A nanobody against a Helicobacter NYN domain: what each swap does at the interface

The binder covers a patch of the target built mostly from two helical stretches and the short loops that follow them. The patch is mixed: a greasy strip of phenylalanine, leucine, isoleucine and valine, with a glutamate at one edge and several basic side chains at the other. The target is an NYN domain-containing protein from Helicobacter, and the chain shown may be one domain of it. The binder is a nanobody of 115 residues. Nobody has measured binding here; every structure and every outcome below comes from computation, by a model that predicts structure.

Target sequence: MRVCVFVDGFNLYHALLALGDKSLKWVDLRALISCYLDGGDILEQVYYFSALLESNVEKKAKHLEYIHALETKGVTAILGKFKKKSLKCKACNALYTAYEEKQSDVNIAIQMLEDAFLDRCDKMILVSADTDFVSTVKKIRRLFPEKKMILLAPPKRLNRCYELRAAVHASLEIKKAHIKKSLFNPIYVLLVQSTETQIFKNA
Starting nanobody: EVQLVESGGGLVQAGESLRLSCAASGSVATMILAGWYRQPPGKQREGVAAITIFDKPSYAESVKGRFAISKANAKNTVYLQMNSLRPEDTAVYYCKVLIGDDLYWGQGTQVTVSS

The two are predicted to dock like this:
């Protein structure tokens, strides 16, 4: 099956932090997702949805480093920002005045609808435990009944999202072991960000 | 009731341009998604381009850089500017829209690109 994957960056990030190992934040999402594909699946798109914390220069810079690393692996980053535009979309479950906290949810919902609308995939994998996506999943299943909807819950979150589990065709949970084998190489991260000689010193 | 009126198809030579339009008429809610499919002779229908409620365009790889999708909200109309046309772009082009909770299809317009 052709597979598109929609990663709720903040939802996943908080679940990774809860595991207590800071190195797990440097996960290569494309490698991780590949652990959960069926034989014969073709991974067409991986979208990473997040927003930059503008008020903390250091955290923003580290977040951009991670985004750049993901982009070198073919992940498409979609970043939310403050917008005052109307978001009264039944399919997106968007609130009119909620923007930073809901911007990623709206971006995820719209991208899922777009990919279904253009027939870009046969299987859609949502990486989130946020129940705000229940209405989006139900809408896609009604409008595009041939699409297979899969929940890939963040670590230790599967038991928290009963309504979302009930809305999808199948659900899986990300395991710590798969995260550990899917981490970015520290040298690769330095190569993406630095020039020349520092790599030879660290190798 | 929503009706889609497509126009702008025809016969052109390779390297020429066409502009398709699709106007939604009737009792009209906001277009959440609007776009174009095409069905080449003897092949399955394929997605060509879409534009979201946020004016974000998206394209099939085969048309990136040659086609441009746009919309006019005041007219409830979506456009497809097709530049540098090739014989393999020959197809029936279908408008598709998501308005409110429902999908609507146009009846299609023929585009023929001769060499």
């Amino acid at each position: 099956m052709r597979v598109c994957v929609f990663v709720d960056g903040f939802n996943l990030y908080h679940a990774l932090l809860a595991l207590g190992d800071k190195s797990l934040k440097w996960v290569d999402l494309r490698a991780l997702i590949s652990c959960y594909l069926d034989g014969g699946d073709i991974l067409e798109q991986v979208y990473y949805f997040s927003a930059l914390l503008e008020s903390n220069v250091e955290k923003k810079a580290k977040h951009l480093e991670y985004i750049h690393a993901l982009e070198t692996k073919g992940v498409t980053a979609i970043l939310g920002k403050f917008k005052k535009k109307s978001l009264k979309c039944k399919a997106c479950n968007a609130l009119y005045t909620a923007y930073e906290e809901k911007q990623s949810d709206v971006n995820i919902a719209i991208q899922m609808l777009e990919d279904a609308f253009l027939d870009r995939c046969d299987k859609m994998i949502l990486v989130s435990a946020d129940t705000d996506f229940v209405s989006t999943v139900k809408k896609i299943r009604r409008l595009f009944p041939e699409k297979k909807m899969i929940l890939l819950a963040p670590p230790k979150r599967l038991n928290r999202c009963y309504e979302l589990r009930a809305a999808v065709h199948a659900s899986l949970e990300i395991k710590k072991a798969h995260i550990k084998k899917s981490l970015f190489n520290p040298i690769y991260v330095l190569l993406v960000q630095s020039t020349e000689t520092q790599i030879f010193k660290n190798a | 009731e929503v009706q889609l009126v497509e126009s702008g198809g025809g016969l052109v030579q390779a390297g020429e341009s066409l502009r398709l339009s699709c106007a939604a008429s009737g009792s009209v809610a906001t277009m959440i998604l609007a776009g174009w499919y095409r069905q080449p002779p003897g092949k399955q229908r394929e997605g060509v381009a879409a534009i979201t409620i946020f004016d974000k365009p998206s394209y099939a790889e085969s048309v990136k850089g040659r086609f441009a999708i746009s919309k006019a909200n005041a007219k409830n109309t979506v456009y497809l500017q097709m530049n540098s046309l090739r014989p393999e772009d020959t197809a029936v082009y279908y408008c598709k829209v998501l308005i409110g909770d429902d999908l609507y299809w146009g009846q299609g317009t023929q585009v023929t690109v001769s060499s």

Both chains are numbered sequentially from their first residue, so the nanobody numbers do not follow an antibody scheme.

In the starting model, the target's Phe117 is the center of the contact. Around it lie the target's Val106, Ile110, Leu113 and Leu118 on the first helical stretch and Leu143 and Phe144 on the second. The binder's Leu33 (CDR1), Ala50, Thr52 and Phe54 (CDR2), and Leu98 and Leu103 (CDR3) cover this greasy ground. At the edges, the binder's Ser58 hydrogen-bonds to the target's Glu114 and Arg120, while its Asp101 and Asp102 form salt bridges with the target's Lys139 and Arg142. This design is the first current lead.

Trial 1 is Leu103 to Phe, in CDR3. Leu103 rests against the target's Phe117, Leu143 and Phe144. As for Leu103 to Phe, the binder is predicted to end up binding much worse. The model settles on no trustworthy placement for the variant, so its contacts cannot be compared. A plausible reason is size: the phenylalanine ring is bulkier than leucine and may not fit the same space. The starting design stays the current lead.

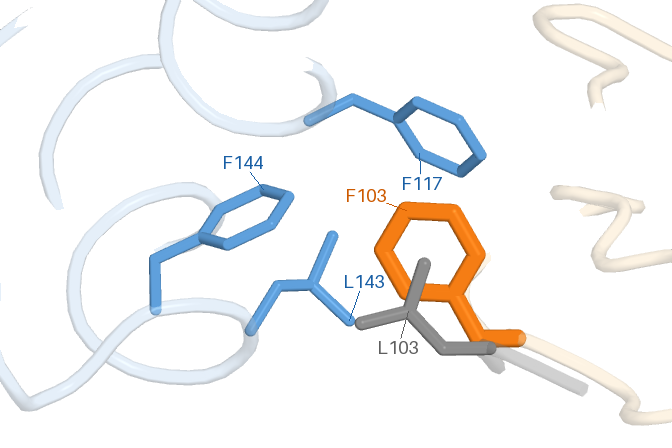
Leu103 to Phe, with the old side chain in gray, the new one in orange and the target's Phe117, Leu143 and Phe144 in blue. Only one of the repeated predictions is pictured each time, with dashes for its possible hydrogen bonds; a bond that most other predictions lack is treated as absent in the text.

Trial 2 is Ala34 to Val, in CDR1. Ala34 sits at the margin of the interface, with only a slight touch on the target's Phe117. For this binder, Ala34 to Val is predicted to hinder binding. Again the variant has no placement worth trusting, so the contacts do not explain the result. Valine adds only a little greasy bulk, and that may be enough to disturb the neighbors here. The lead is unchanged.

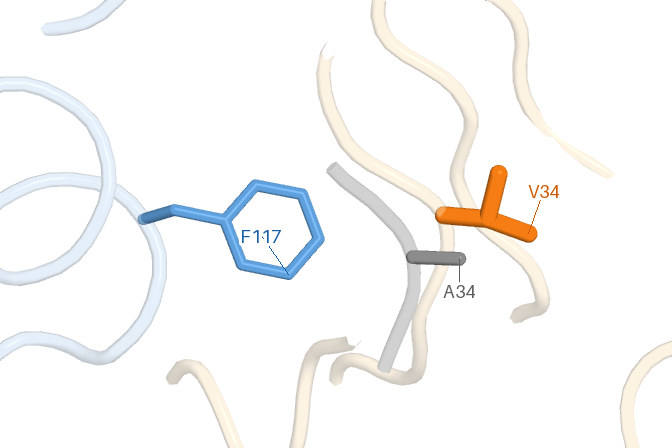
Ala34 to Val, beside the target's Phe117.

Trial 3 is Ile99 to Lys, in CDR3. Ile99 has no steady contact with the target. The interaction made by the Ile99 to Lys variant is predicted to gain strength over the current lead. Lys99 makes no steady contact either; the changes appear elsewhere. The binder's Lys56 now forms a salt bridge with the target's Glu114, Leu98 reaches the target's Phe117, and the backbone of Gly100 hydrogen-bonds to the target's Lys139. These gains fit the outcome, but the model does not show how residue 99 brings them about. Lys99 is carried forward in the new current lead.

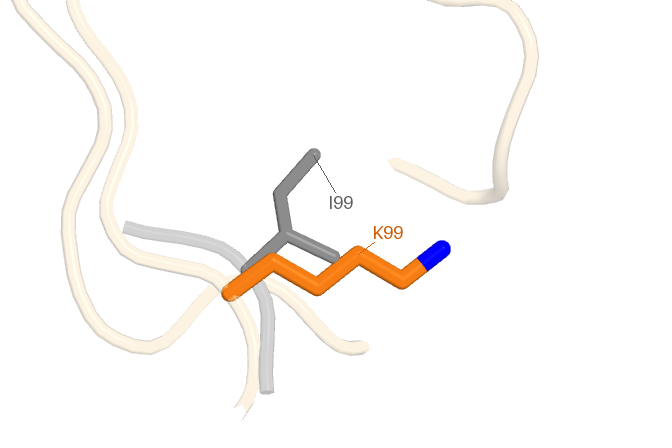
Ile99 to Lys, with no target residue close enough to be drawn.

Trial 4 is Ala50 to Thr, in CDR2. Ala50 lies against the target's Phe117 and Leu118. As for Ala50 to Thr, the binder is predicted to end up binding much worse. Thr50 keeps both greasy contacts and even adds a hydrogen bond to the target's Glu114. Around it, though, the binder's Tyr37 loses its packing against Leu118 and its hydrogen bond to the backbone of Asp119, and Lys56 loses its salt bridge with Glu114. The larger, polar side chain probably costs more in its surroundings than its own new bond returns. The lead keeps Ala50.

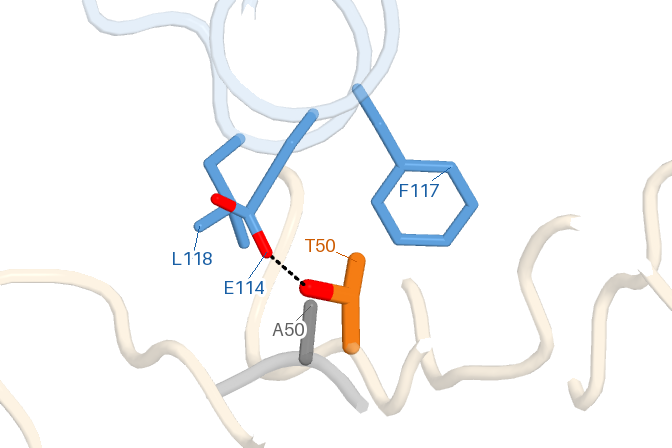
Ala50 to Thr, near the target's Glu114, Phe117 and Leu118.

Trial 5 takes up Leu103 to Phe again, this time with Lys99 present. Leu103 still touches the target's Phe117, Leu143 and Phe144. For this binder, Leu103 to Phe is predicted to hinder binding greatly. Once more the model finds no reliable placement. The Lys99 background does not rescue the swap, which is consistent with phenylalanine being too bulky here. The lead is unchanged.

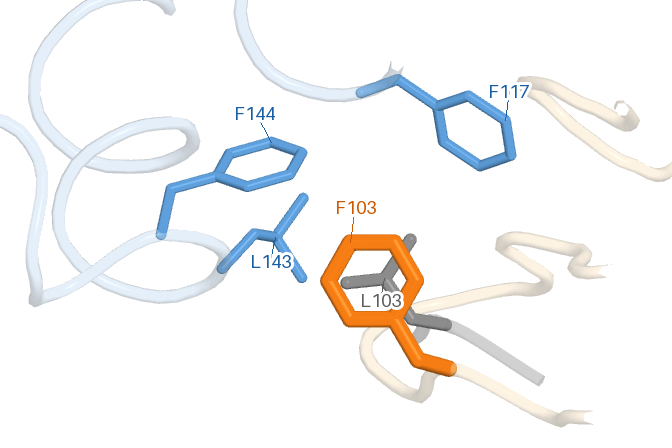
Leu103 to Phe in the Lys99 background, with the target's Phe117, Leu143 and Phe144.

Trial 6 is Asp101 to Val, in CDR3. In the current lead, Asp101 forms salt bridges with the target's Lys139 and Arg142, packs against Arg142, and hydrogen-bonds to it through its backbone. The interaction made by the Asp101 to Val variant is predicted to lose a great deal of strength against the current lead. Val101 keeps the backbone hydrogen bond and the packing, but both salt bridges are gone, and so is the one between the binder's Lys56 and the target's Glu114. The likely reason is that valine has no negative charge to offer two basic residues. Asp101 stays.

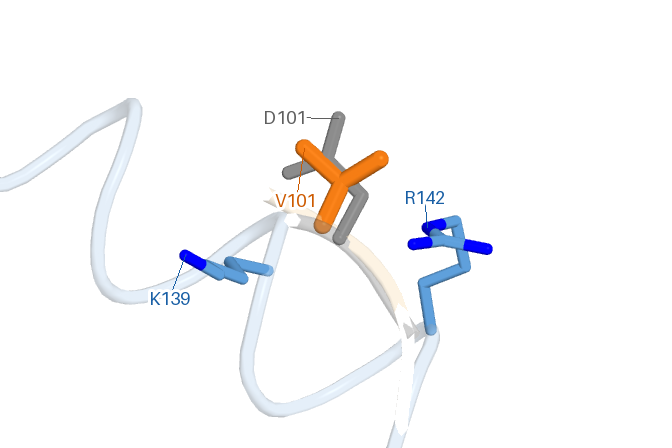
Asp101 to Val, facing the target's Lys139 and Arg142.

Trial 7 is Leu33 to Lys, in CDR1. Leu33 packs against the target's Leu113, Glu114 and Phe117. As for Leu33 to Lys, the binder is predicted to end up binding much worse. The variant gets no dependable placement. Glu114 might seem an inviting partner for a lysine, but a charged side chain is probably a poor substitute for leucine beside Leu113 and Phe117. The lead keeps Leu33.

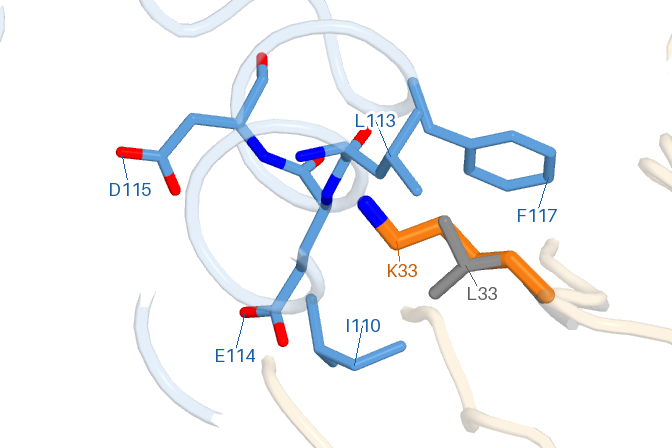
Leu33 to Lys, the variant laid onto the earlier design's pose, with the target's Ile110, Leu113, Glu114, Asp115 and Phe117.

Trial 8 is Asp101 to Glu. The aspartate's salt bridges with the target's Lys139 and Arg142 are the contacts at stake, along with its backbone hydrogen bond to Arg142. For this binder, Asp101 to Glu is predicted to be roughly binding-neutral. Glu101 retains both salt bridges and the backbone hydrogen bond, while the neighboring Gly100 loses its backbone hydrogen bond to Lys139. Glutamate carries the same charge on a slightly longer side chain, which probably explains the small effect. With no gain predicted, the lead keeps Asp101.

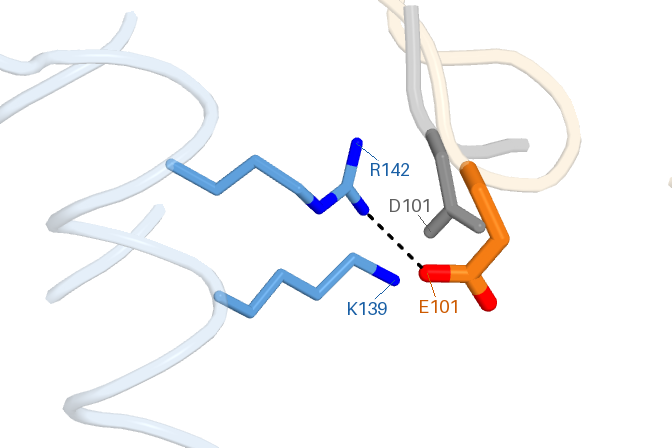
Asp101 to Glu, facing the target's Lys139 and Arg142.

Trial 9 is Leu98 to Glu, in CDR3. Leu98 packs against the target's Phe117 and Leu143. The interaction made by the Leu98 to Glu variant is predicted to lose a great deal of strength against the current lead. No placement of the variant can be relied on. A negative charge set against two greasy side chains is the likely problem. Leu98 remains.

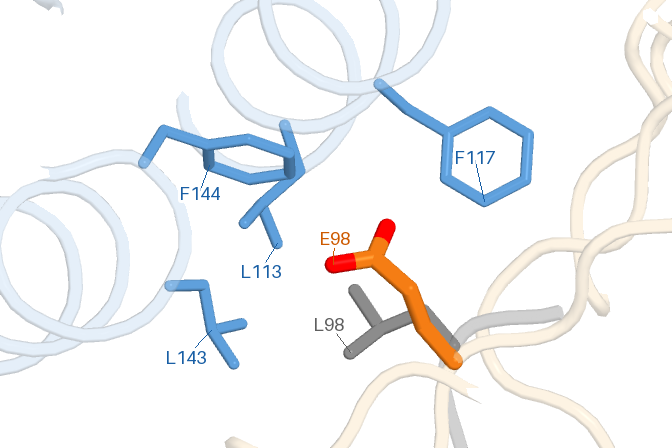
Leu98 to Glu, the variant laid onto the earlier design's pose, with the target's Leu113, Phe117, Leu143 and Phe144.

Trial 10 is Asp101 to Tyr, at the site that pairs with the target's Lys139 and Arg142. As for Asp101 to Tyr, the binder is predicted to end up binding worse. Tyr101 packs against Lys139 and keeps the backbone hydrogen bond to Arg142, but both salt bridges disappear. The new ring contact probably does not make up for the lost charge. The lead is unchanged.

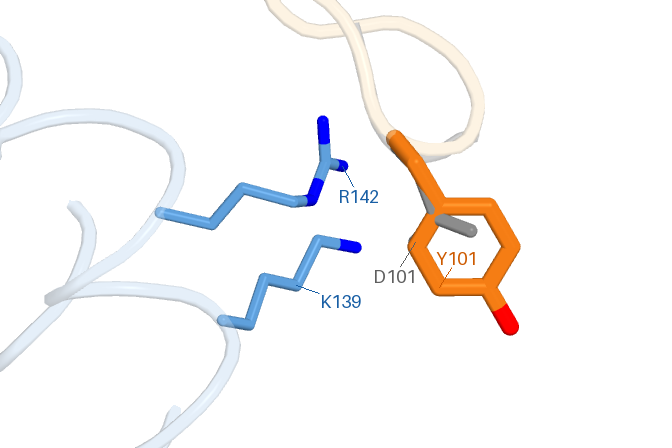
Asp101 to Tyr, facing the target's Lys139 and Arg142.

Trial 11 is Lys96 to Met, at the start of CDR3. Lys96 packs against the target's Phe117 and its side chain hydrogen-bonds to that residue's backbone. For this binder, Lys96 to Met is predicted to hinder binding greatly. Met96 still packs against Phe117 but makes no hydrogen bond. Nearby, Tyr37 loses its contacts with Leu118 and the backbone of Asp119, and Ser58 loses its hydrogen bond to Arg120. Methionine is similarly long but has no amine, so it cannot replace the polar half of lysine's role. Lys96 stays.

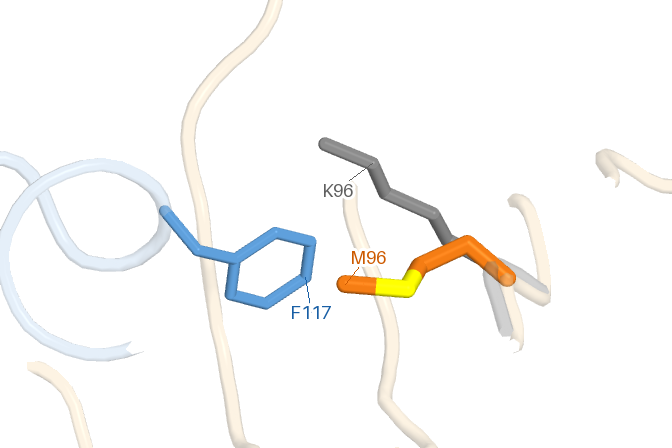
Lys96 to Met, the old binder laid onto the new pose, with the target's Phe117.

Trial 12 is Leu98 to Trp, at the position that touches the target's Phe117 and Leu143. The interaction made by the Leu98 to Trp variant is predicted to lose a great deal of strength against the current lead. Trp98 actually touches more of the target, adding Leu113, Lys139 and Phe144. Elsewhere, Thr52 lets go of Ile110, Phe54 of Val106, and the backbone of Gly100 of Lys139. The big ring system probably gains its contacts at the expense of its neighbors. The lead keeps Leu98.

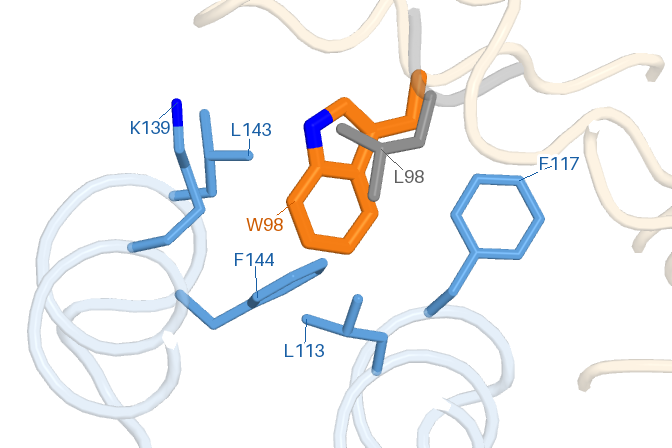
Leu98 to Trp, among the target's Leu113, Phe117, Lys139, Leu143 and Phe144.

Trial 13 is Leu33 to Phe, where leucine packs against the target's Leu113, Glu114 and Phe117. As for Leu33 to Phe, the binder is predicted to end up binding much worse. Phe33 touches the same three residues, yet Thr52 loses Ile110 and Phe54 loses Val106. The extra bulk may push CDR2 away from its greasy partners. Leu33 stays.

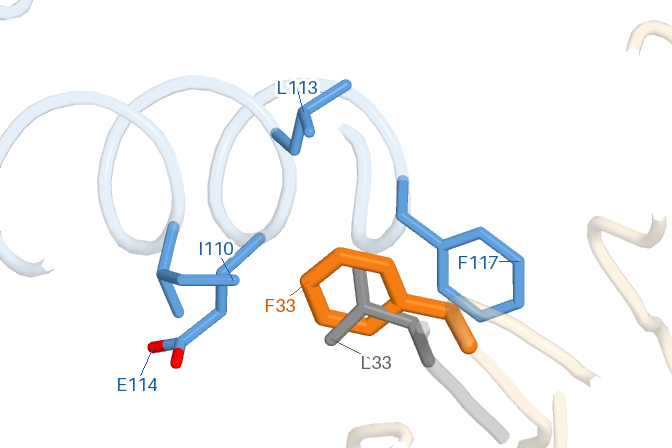
Leu33 to Phe, with the target's Ile110, Leu113, Glu114 and Phe117.

Trial 14 is Leu98 to Tyr, again at the contact with the target's Phe117 and Leu143. For this binder, Leu98 to Tyr is predicted to hinder binding greatly. Tyr98 holds on to Leu143 but loses Phe117, and Gly100 loses its backbone hydrogen bond to Lys139. Tyr37 gains packing against Asp119, which does not appear to compensate. Tyrosine is larger and more polar than leucine, and probably suits this greasy spot less well. The lead is unchanged.

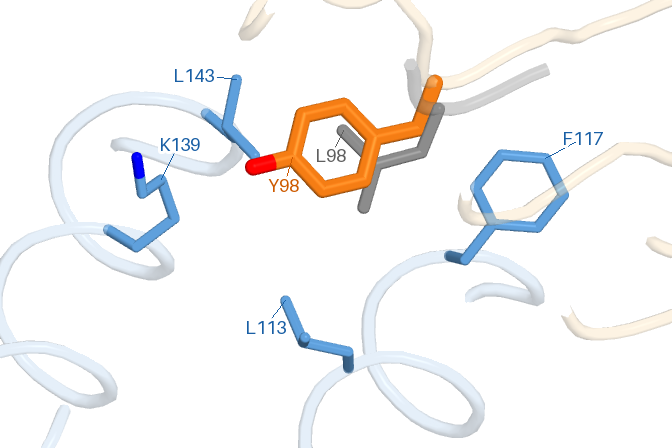
Leu98 to Tyr, with the target's Leu113, Phe117, Lys139 and Leu143.

Trial 15 returns to Ala34 to Val, now with Lys99 present. Ala34 still only grazes the target's Phe117. The interaction made by the Ala34 to Val variant is predicted to gain strength over the current lead. Val34 grazes Phe117 just as lightly, and the binder's Asp102 even loses its salt bridge with Arg142. The contacts therefore do not explain the gain, nor why the same swap looks unfavorable beside Ile99. Val34 is carried forward together with Lys99.

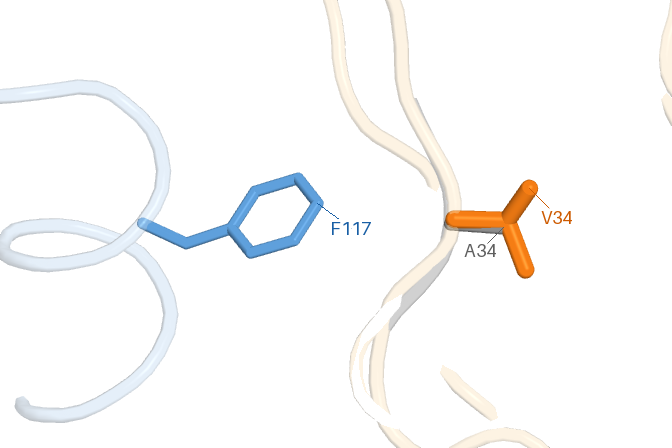
Ala34 to Val in the Lys99 background, beside the target's Phe117.

That design, with Ala34 to Val and Ile99 to Lys, is the overall best. It is predicted to bind much better than the starting nanobody, and the model is confident of its interface.

Final nanobody: EVQLVESGGGLVQAGESLRLSCAASGSVATMILVGWYRQPPGKQREGVAAITIFDKPSYAESVKGRFAISKANAKNTVYLQMNSLRPEDTAVYYCKVLKGDDLYWGQGTQVTVSS

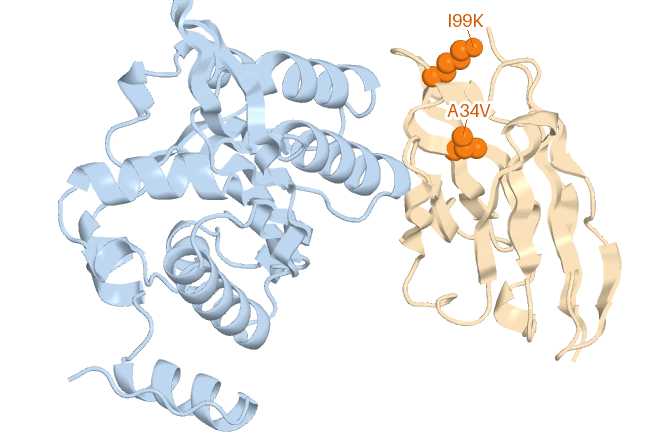
The whole final complex, with the target in pale blue, the binder in pale orange and the side chains that differ from the start as orange spheres.

What does this target want from a binder? The predictions favor leucine at 33, 98 and 103, where the binder meets the greasy strip around Phe117 and Leu143. Every replacement tried at these positions, whether charged or aromatic, is predicted to be much worse, and Trp98 shows that more contacts need not mean a better fit. At position 50 they favor small alanine over threonine. Position 96 calls for a side chain that can both lie along Phe117 and hydrogen-bond to its backbone, as lysine does and methionine cannot. Position 101 needs a negative charge for Lys139 and Arg142: aspartate and glutamate look equivalent, while valine and tyrosine fall short. Two lessons are less certain. Lysine is favored over isoleucine at 99 without a direct contact to explain it, and valine at 34 is favored only once Lys99 is in place. The thing to avoid is bulk or charge pressed into the greasy center, and the loss of the acid at its basic edge.